Nanobody mutations at a helical surface of a Skp1-related protein

A helical surface that mixes exposed leucine and phenylalanine with amides and carboxylates poses a double problem: a binder must cover the nonpolar groups without stranding the polar ones away from water. Here the surface belongs to a Skp1-related protein from Rhabditophanes sp. KR3021, and the binder is a 117-residue nanobody. The structures and binding effects described, however plausible, are computed rather than measured.

Target sequence: MSSTCTLPVMSVDKVEYDLTGNVVKQSGTLSQMVSDLGIDLDSEQPLDIERIELNNCSGHILKAVIEWAEANQKALEKFENETEFEAVQDELAEFNDKFVNDKRLVIFELILAANYLDMKDLFTAATDFVSETLRLHDPEKIREMWGLENDFDPEDIAEKKHEMDIDDPNE

Starting nanobody: QVQLQESGGGLVQPGGSLRLSCAASGSSLSSNIVGWYRQAPGKQREPVAISATATLTAYAEPVKGRFTISRDNAQNKVYLQMNSLKPEDTAVYYCWLRSWFSGEKSWGQGTQVTVSS

Co-folded model of the target and the binder:
Amino acid sequence: MSSTCTLPVMSVDKVEYDLTGNVVKQSGTLSQMVSDLGIDLDSEQPLDIERIELNNCSGHILKAVIEWAEANQKALEKFENETEFEAVQDELAEFNDKFVNDKRLVIFELILAANYLDMKDLFTAATDFVSETLRLHDPEKIREMWGLENDFDPEDIAEKKHEMDIDDPNE
Amino acid sequence: QVQLQESGGGLVQPGGSLRLSCAASGSSLSSNIVGWYRQAPGKQREPVAISATATLTAYAEPVKGRFTISRDNAQNKVYLQMNSLKPEDTAVYYCWLRSWFSGEKSWGQGTQVTVSS
Repeated sequence: MSSTCTLPVMSVDKVEYDLTGNVVKQSGTLSQMVSDLGIDLDSEQPLDIERIELNNCSGHILKAVIEWAEANQKALEKFENETEFEAVQDELAEFNDKFVNDKRLVIFELILAANYLDMKDLFTAATDFVSETLRLHDPEKIREMWGLENDFDPEDIAEKKHEMDIDDPNE
Repeated sequence: QVQLQESGGGLVQPGGSLRLSCAASGSSLSSNIVGWYRQAPGKQREPVAISATATLTAYAEPVKGRFTISRDNAQNKVYLQMNSLKPEDTAVYYCWLRSWFSGEKSWGQGTQVTVSS
């Protein structure tokens, strides 16, 4: 990795992050923005730019996106520094499976962020997770998995039970 | 079950180039780690390249700077561009993939690459 600068960004709720070139390269949107602005993240010269506002991402979602991008990068760096190819495969597979499960309560926000940032692999991982969840589970399990607890008052509970009768787990 | 079919192997002179292709069928390449192994006669299989995502790749030291892995998830194909080929690159090259979700591994049947004068 060359001597590089970071891209200063900020979420819609004003949480600040400094993105490495490796994270930026995984986002089609950020890569295009950097190219359009003539920014060189591989330069030895410091960037002198205003912090870039990412108005479609909350801070906690942007944190999750960065976590995903950095973890996959770090696993691959072990491949270059270690000879155990199987261990790197295991780490990548285990991380990505765990990641989507851990983020299940915000998975739809994550999908929107991946779309906004043009992170096709993250988008596909998240949408595949949703598709498999809908295919494999009945409506009550889906409610539990996505945090749709019974947090309605008693009048709402009666109405929601009626609506649950029309939820078909088959699609 | 995913099925993988390699193609593009052949005989090439030292310094030449080849592009290997791997077509996947039976399932999507999406949400999969993909890569290439090779096996030379009388040797164990060794890793060549890995693609964790479309933009995140890594290479074994002997091929770094000469080989490039890429993929087209829409066409369900994985590629290995091999430049500056050396006799030491002679091997059967195998495409493989591993699912992020199930951990299931799939292998191709291999394509022969021979680098010789």

Numbering is sequential along each chain rather than by an antibody scheme. Mutated residues always belong to the binder, and their contact partners to the target. Each trial modifies the incumbent, the best design so far, and is compared with it.

Trial 1 combines Ser28Thr, Thr55Val and Ser99Gly. Ser28 has no steady partner, Thr55 in CDR2 grazes Lys25 and Gln26, and Ser99 grazes Ala93. Binding-wise, the variant is predicted to be improved, and it becomes the incumbent. Val55 packs against Gln26, while contacts at the other two positions are unchanged. Replacing a hydroxyl with a methyl may help that packing, although its contribution is not isolated.

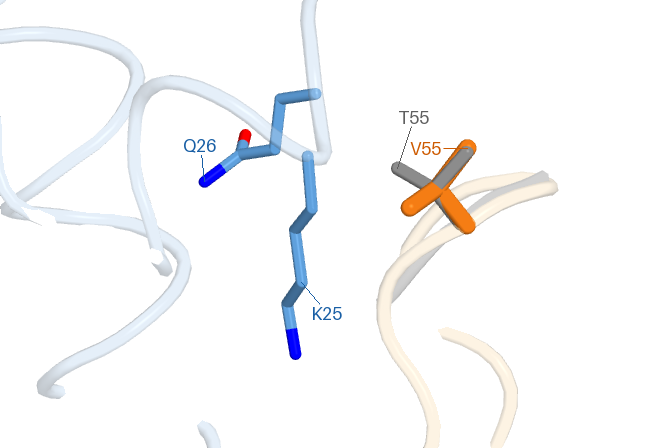
Thr55Val beside target Lys25 and Gln26, with the old side chain gray, the new one orange and target residues blue. These views use one predicted model apiece and draw its polar contacts as dashes; some don't hold up in repeat predictions, and the text doesn't count them.

Trial 2 pairs Ala52Leu with Phe101Leu. Ala52 in CDR2 rests on Leu76 and Leu92, and Phe101 in CDR3 covers Asp97, Val100, Ala125 and Asp128. The computed call on binding is strongly unfavorable. No reliable pose emerges, so crowding at position 52 and loss of the broad aromatic face are only possible explanations.

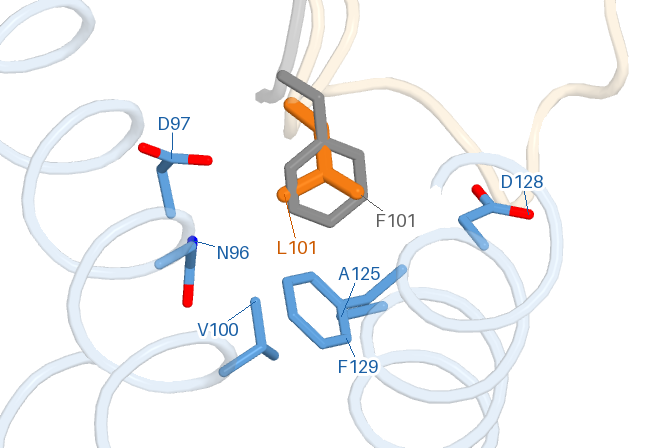
Phe101Leu among target Asp97, Val100, Ala125 and Asp128.

Trial 3 makes Ser30Asn and Ser31Phe in CDR1, where Ser30 touches Thr124 and Ser31 hydrogen-bonds to Asp128. The predicted verdict is highly detrimental, and the binder cannot be placed with confidence. Phenylalanine cannot supply serine's hydrogen bond to the carboxylate, which may contribute.

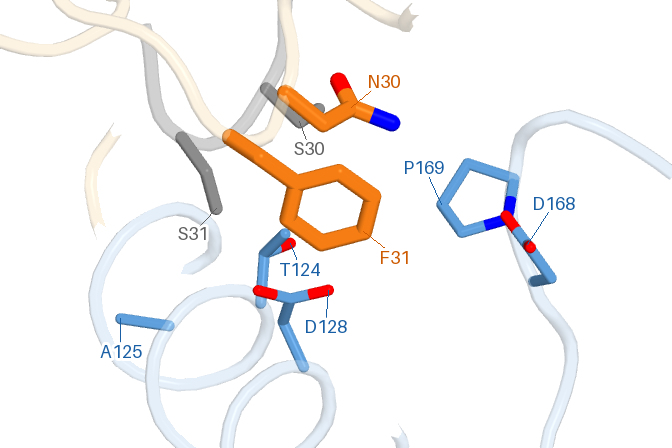
Ser31Phe and Ser30Asn near target Thr124, Ala125 and Asp128.

Trial 4 introduces Ser31Ile, Thr57His and Ala58Val. Ser31 bonds to Asp128, Thr57 brushes Leu76, and Ala58 lies against Leu76 and Phe79. These mutations are expected to lower affinity sharply. The pose is again uncertain; a missing hydroxyl at 31 or extra bulk in CDR2 could be responsible.

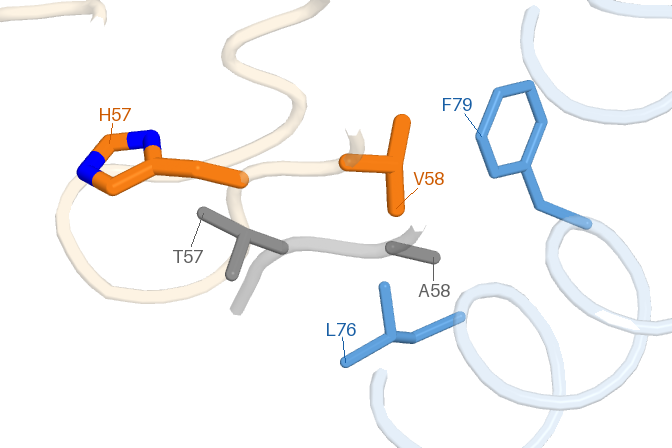
Ala58Val and Thr57His beside target Leu76 and Phe79.

Trial 5 tests Ile33Ser alone, at a CDR1 position that contacts Gln89, Leu92 and Ala93. Modelled binding is improved, and the mutation is carried forward. Ser33 hydrogen-bonds to Gln89 through both backbone and side chain, and binder Ile50 and Arg98 also settle against that glutamine. A small polar residue apparently suits the amide better than a bulky hydrocarbon does, despite some lost packing on target Leu76 and Thr124.

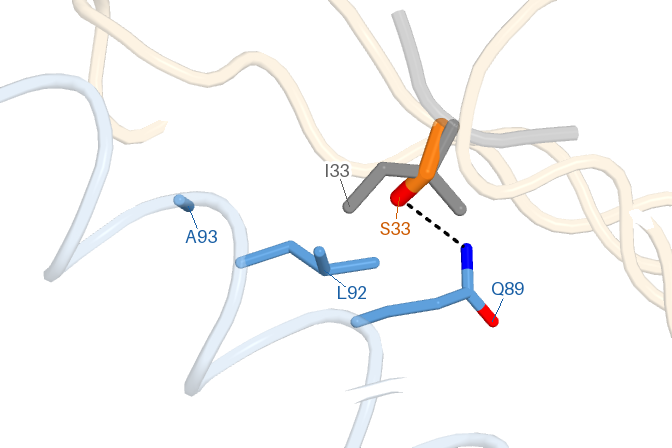
Ile33Ser with target Gln89, Leu92 and Ala93.

Trial 6 combines Gly35Tyr and Ala58Met. Gly35 only just reaches Gln89, while Ala58 sits on Leu76 and Phe79. Evaluated for binding, the pair receives a strongly unfavorable prediction. There is no dependable pose to inspect, but both mutations enlarge very small residues and may exceed the available room.

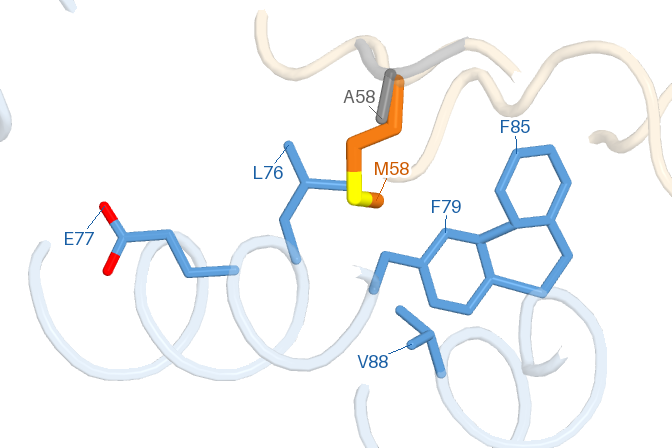
Ala58Met, laid onto the incumbent's pose, near target Leu76, Phe79 and Phe85.

Trial 7 makes Ser33Thr and Ala54Thr. Ser33 bonds to Gln89, and Ala54 in CDR2 bonds to Asp121 through its backbone. The computed verdict is beneficial, and both threonines join the incumbent. Thr33 trades the Gln89 bonds for packing against Leu92. Thr54 keeps the backbone bond and adds a side-chain hydrogen bond and packing with Asp121. Fuller engagement of this carboxylate is a plausible reason, though either mutation may contribute.

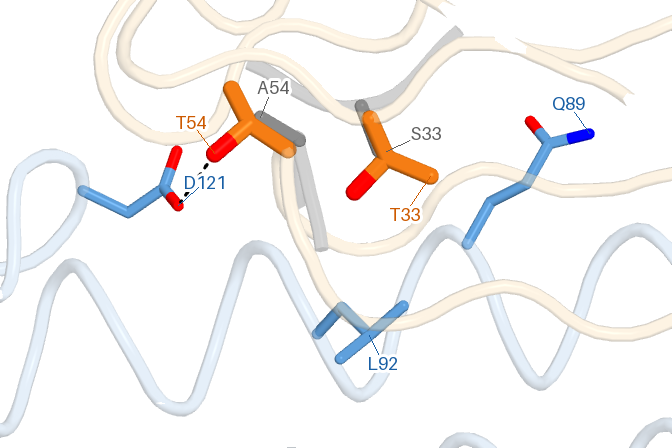
Ser33Thr and Ala54Thr with target Gln89, Leu92 and Asp121.

Trial 8 places Trp100Tyr and Lys105Ser in CDR3. Trp100 spans Ala93, Asn96 and Ala125, and Lys105 forms a salt bridge with Asp90. The pair is expected to reduce affinity greatly. The pose shifts, Tyr100 retains only Asn96, and Ser105 has no stable partner. Both the smaller ring and the lost charge pair probably matter.

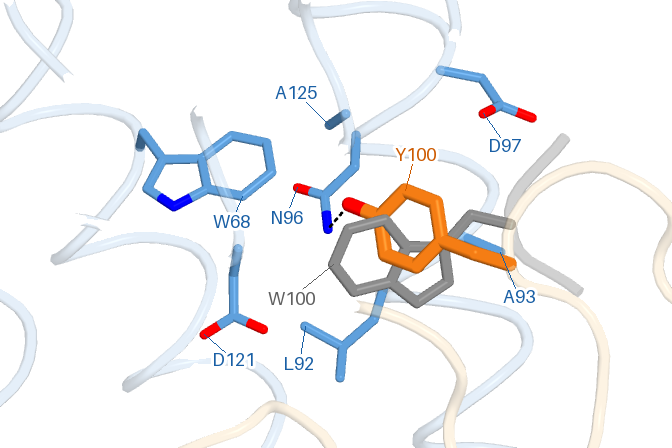
Trp100Tyr among target Ala93, Asn96 and Ala125.

Trial 9 combines Thr53Ile, Trp100Tyr and Gly103Thr. Thr53 touches Trp68 and Asp121, Trp100 covers Ala93, Asn96 and Ala125, and Gly103 makes no lasting contact. Binding-wise, the variant is predicted to be severely impaired. Ile53 exchanges Trp68 for Thr124, and Tyr100 lies against Asn96 and Asp97, leaving both alanines. New hydrogen bonds elsewhere seem unable to offset the lost nonpolar packing.

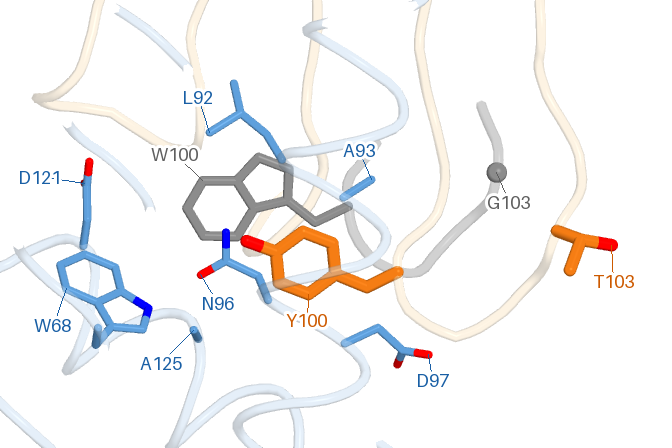
Trp100Tyr and Gly103Thr near target Ala93, Asn96, Asp97 and Ala125.

Trial 10 makes Thr33Ser and Thr54Ile, replacing the threonines that engage Leu92 and Asp121, respectively. The modelled call on binding is unfavorable. Ser33 returns to Gln89, while Ile54 preserves packing and the backbone bond to Asp121 but lacks the side-chain bond. This suggests a useful hydroxyl at 54, although position 33 again changes alongside it.

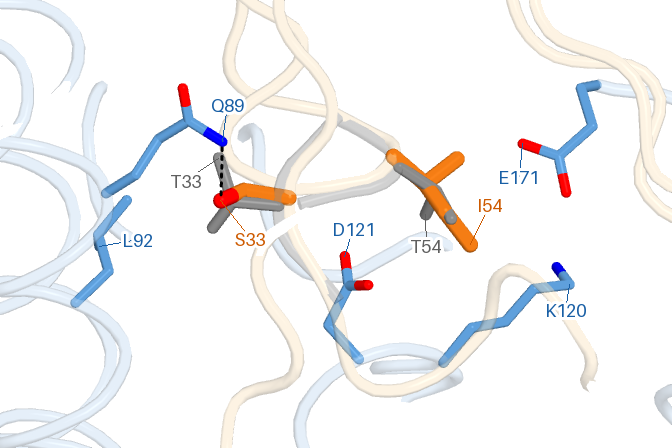
Thr54Ile and Thr33Ser with target Gln89, Leu92 and Asp121.

Trial 11 pairs Thr33Glu with Phe101Tyr. Thr33 contacts Leu92, and Phe101 now lies across Asn96, Asp97, Val100 and Ala125. The predicted verdict is strongly detrimental. Glu33 hydrogen-bonds to Gln89, Tyr101 packs only against Asp128, and binder Ser31 loses its bond to that aspartate. The displaced ring may be costly, as may added negative charge near an acidic surface.

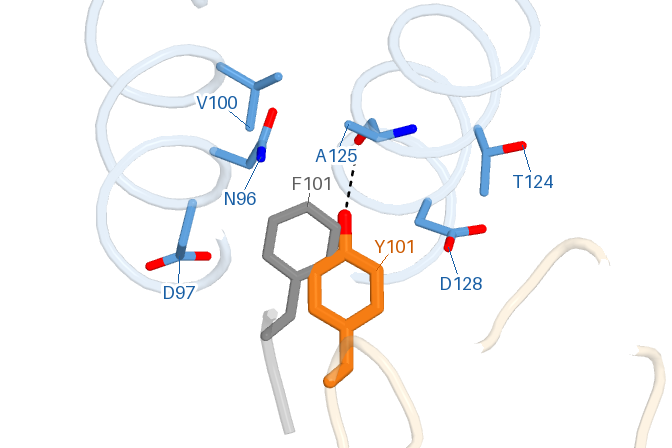
Phe101Tyr among target Asn96, Asp97, Val100, Ala125 and Asp128.

Trial 12 introduces Ile50Met and Trp100Tyr. Ile50 in CDR2 covers Leu76 and Phe79, and Trp100 bridges Ala93, Asn96 and Ala125. Affinity is expected to fall steeply. In a shifted pose, Met50 meets Phe79, Phe85 and Val88, while Tyr100 meets Thr124 and Ala125. Tyrosine appears unable to reproduce the indole's span, though methionine may share responsibility.

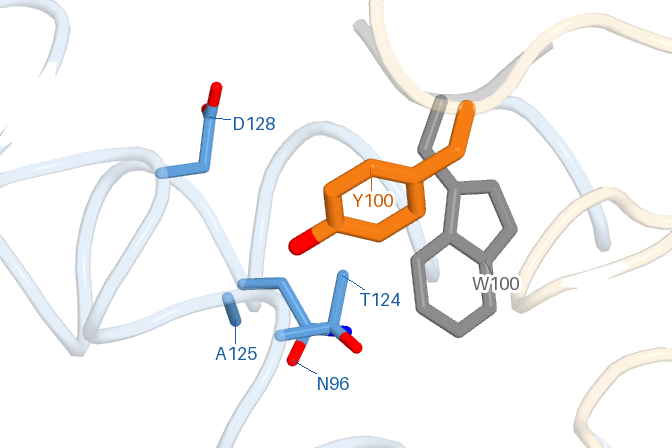
Trp100Tyr near target Asn96, Thr124 and Ala125, with the incumbent laid onto the variant's pose.

Trial 13 makes Leu56Gln and Trp96Tyr. Leu56 in CDR2 touches Gln26, Asn72 and Gln73, and Trp96 in CDR3 touches Phe85 and Gln89. Predicted binding is impaired. Gln56 hydrogen-bonds to Gln26 and the Ala69 backbone, but Tyr96 keeps only Gln89. The new bonds, which compete with water, may not repay the lost aromatic contact with Phe85.

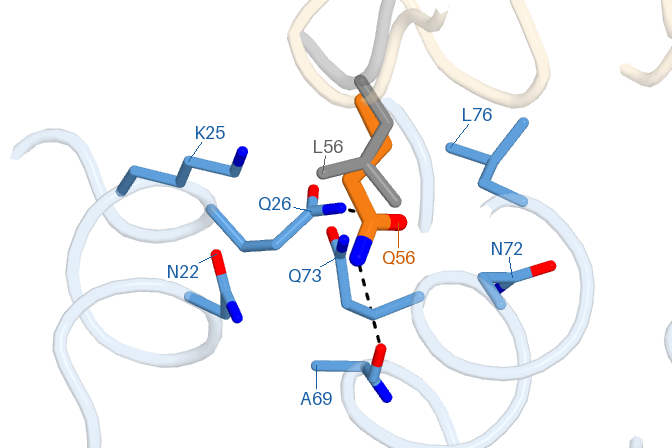
Leu56Gln with target Gln26, Ala69, Asn72 and Gln73.

Trial 14 tests Leu56Val alone, shortening the side chain that meets Gln26, Asn72 and Gln73. The computed call on binding is roughly neutral, so the incumbent keeps leucine. Val56 retains both glutamines and exchanges Asn72 for Leu76, suggesting that either aliphatic shape fits here.

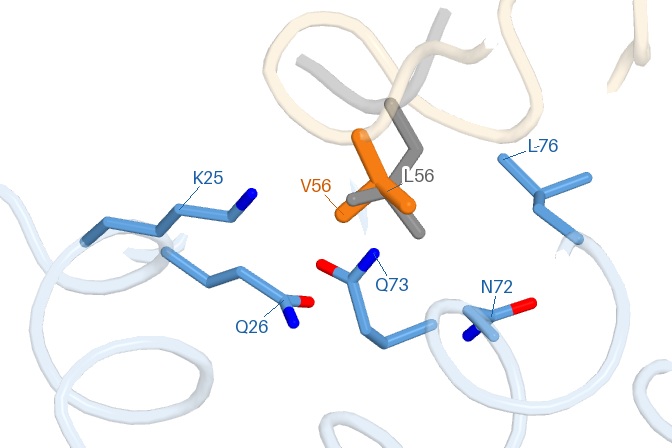
Leu56Val with target Gln26, Asn72, Gln73 and Leu76.

Trial 15 combines Thr57Val, Trp100Tyr and Gly103Thr. Thr57 skims Leu76 and Glu80, Trp100 rests on Ala93, Asn96 and Ala125, and Gly103 lacks a steady partner. The modelled verdict is highly detrimental. Val57 still skims Leu76, and Thr103 reaches Ala93 and Asp97. Tyr100 packs against Trp68, Asp121 and Ala125 and hydrogen-bonds to Asn96 and Asp121. These gains do not explain the result, but loss of the salt bridge between binder Arg98 and target Asp90 may contribute.

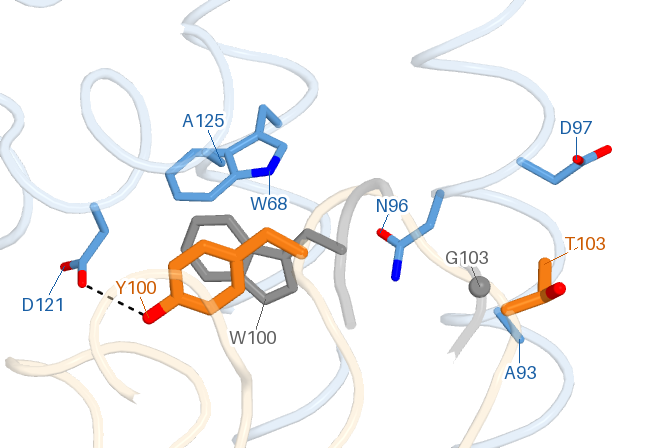
Trp100Tyr and Gly103Thr near target Trp68, Asn96, Asp97 and Asp121, with the incumbent laid onto the variant's pose.

Trial 16 pairs Ala52Trp with Arg98His. Ala52 touches Leu92, while Arg98 lies along Gln89 and Ala93 and pairs with Asp90. The mutations are expected to lower affinity greatly. Trp52 reaches Ala75, Leu76, Phe79, Val88, Gln89 and Leu92. His98 keeps arginine's neighbors and bonds to the Gln89 backbone, but forms no salt bridge. Losing the charge may outweigh the added packing, or the indole may fit only with strain.

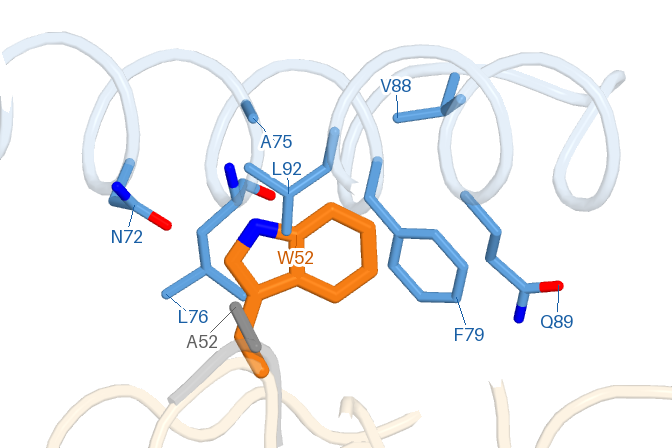
Ala52Trp among target Leu76, Phe79, Val88 and Leu92.

The best design overall is the trial 7 variant, carrying Ser28Thr, Ile33Thr, Ala54Thr, Thr55Val and Ser99Gly. Its interface is confidently modelled, and it is predicted to bind far better than the starting nanobody.

Final nanobody: QVQLQESGGGLVQPGGSLRLSCAASGSTLSSNTVGWYRQAPGKQREPVAISATTVLTAYAEPVKGRFTISRDNAQNKVYLQMNSLKPEDTAVYYCWLRGWFSGEKSWGQGTQVTVSS

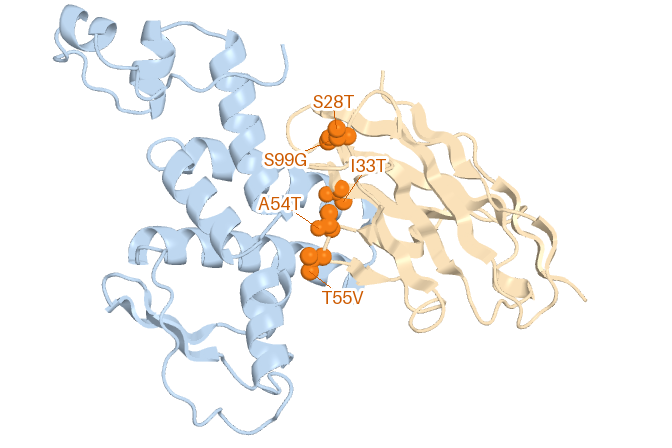
The final complex, with the target pale blue, the binder pale orange and side chains that differ from the start as orange spheres.

The predictions favor a binder that meets the target's aspartates with hydroxyls and positive charges: Ser31 at Asp128, Thr54 at Asp121, and Arg98 and Lys105 at Asp90. They favor a small, neutral polar residue at binder position 33, near target Gln89 and Leu92. Binder Tyr37, Pro47, Ile50 and Trp96 cover the nonpolar patch of target Leu76, Phe79 and Phe85, while binder Trp100 and Phe101 span the surface between target Asn96 and Ala125. Valine is accommodated at binder position 55, and leucine or valine at 56.

The predictions disfavor variants that enlarge binder Gly35, Ala52 or Ala58, put a hydrophobic residue at 31 or glutamate at 33, remove the CDR3 positive charges, or replace its contacting aromatics, most consistently through Trp100Tyr. Each of these cautions rests on mutations made in combination, so the cost of any single one remains an inference.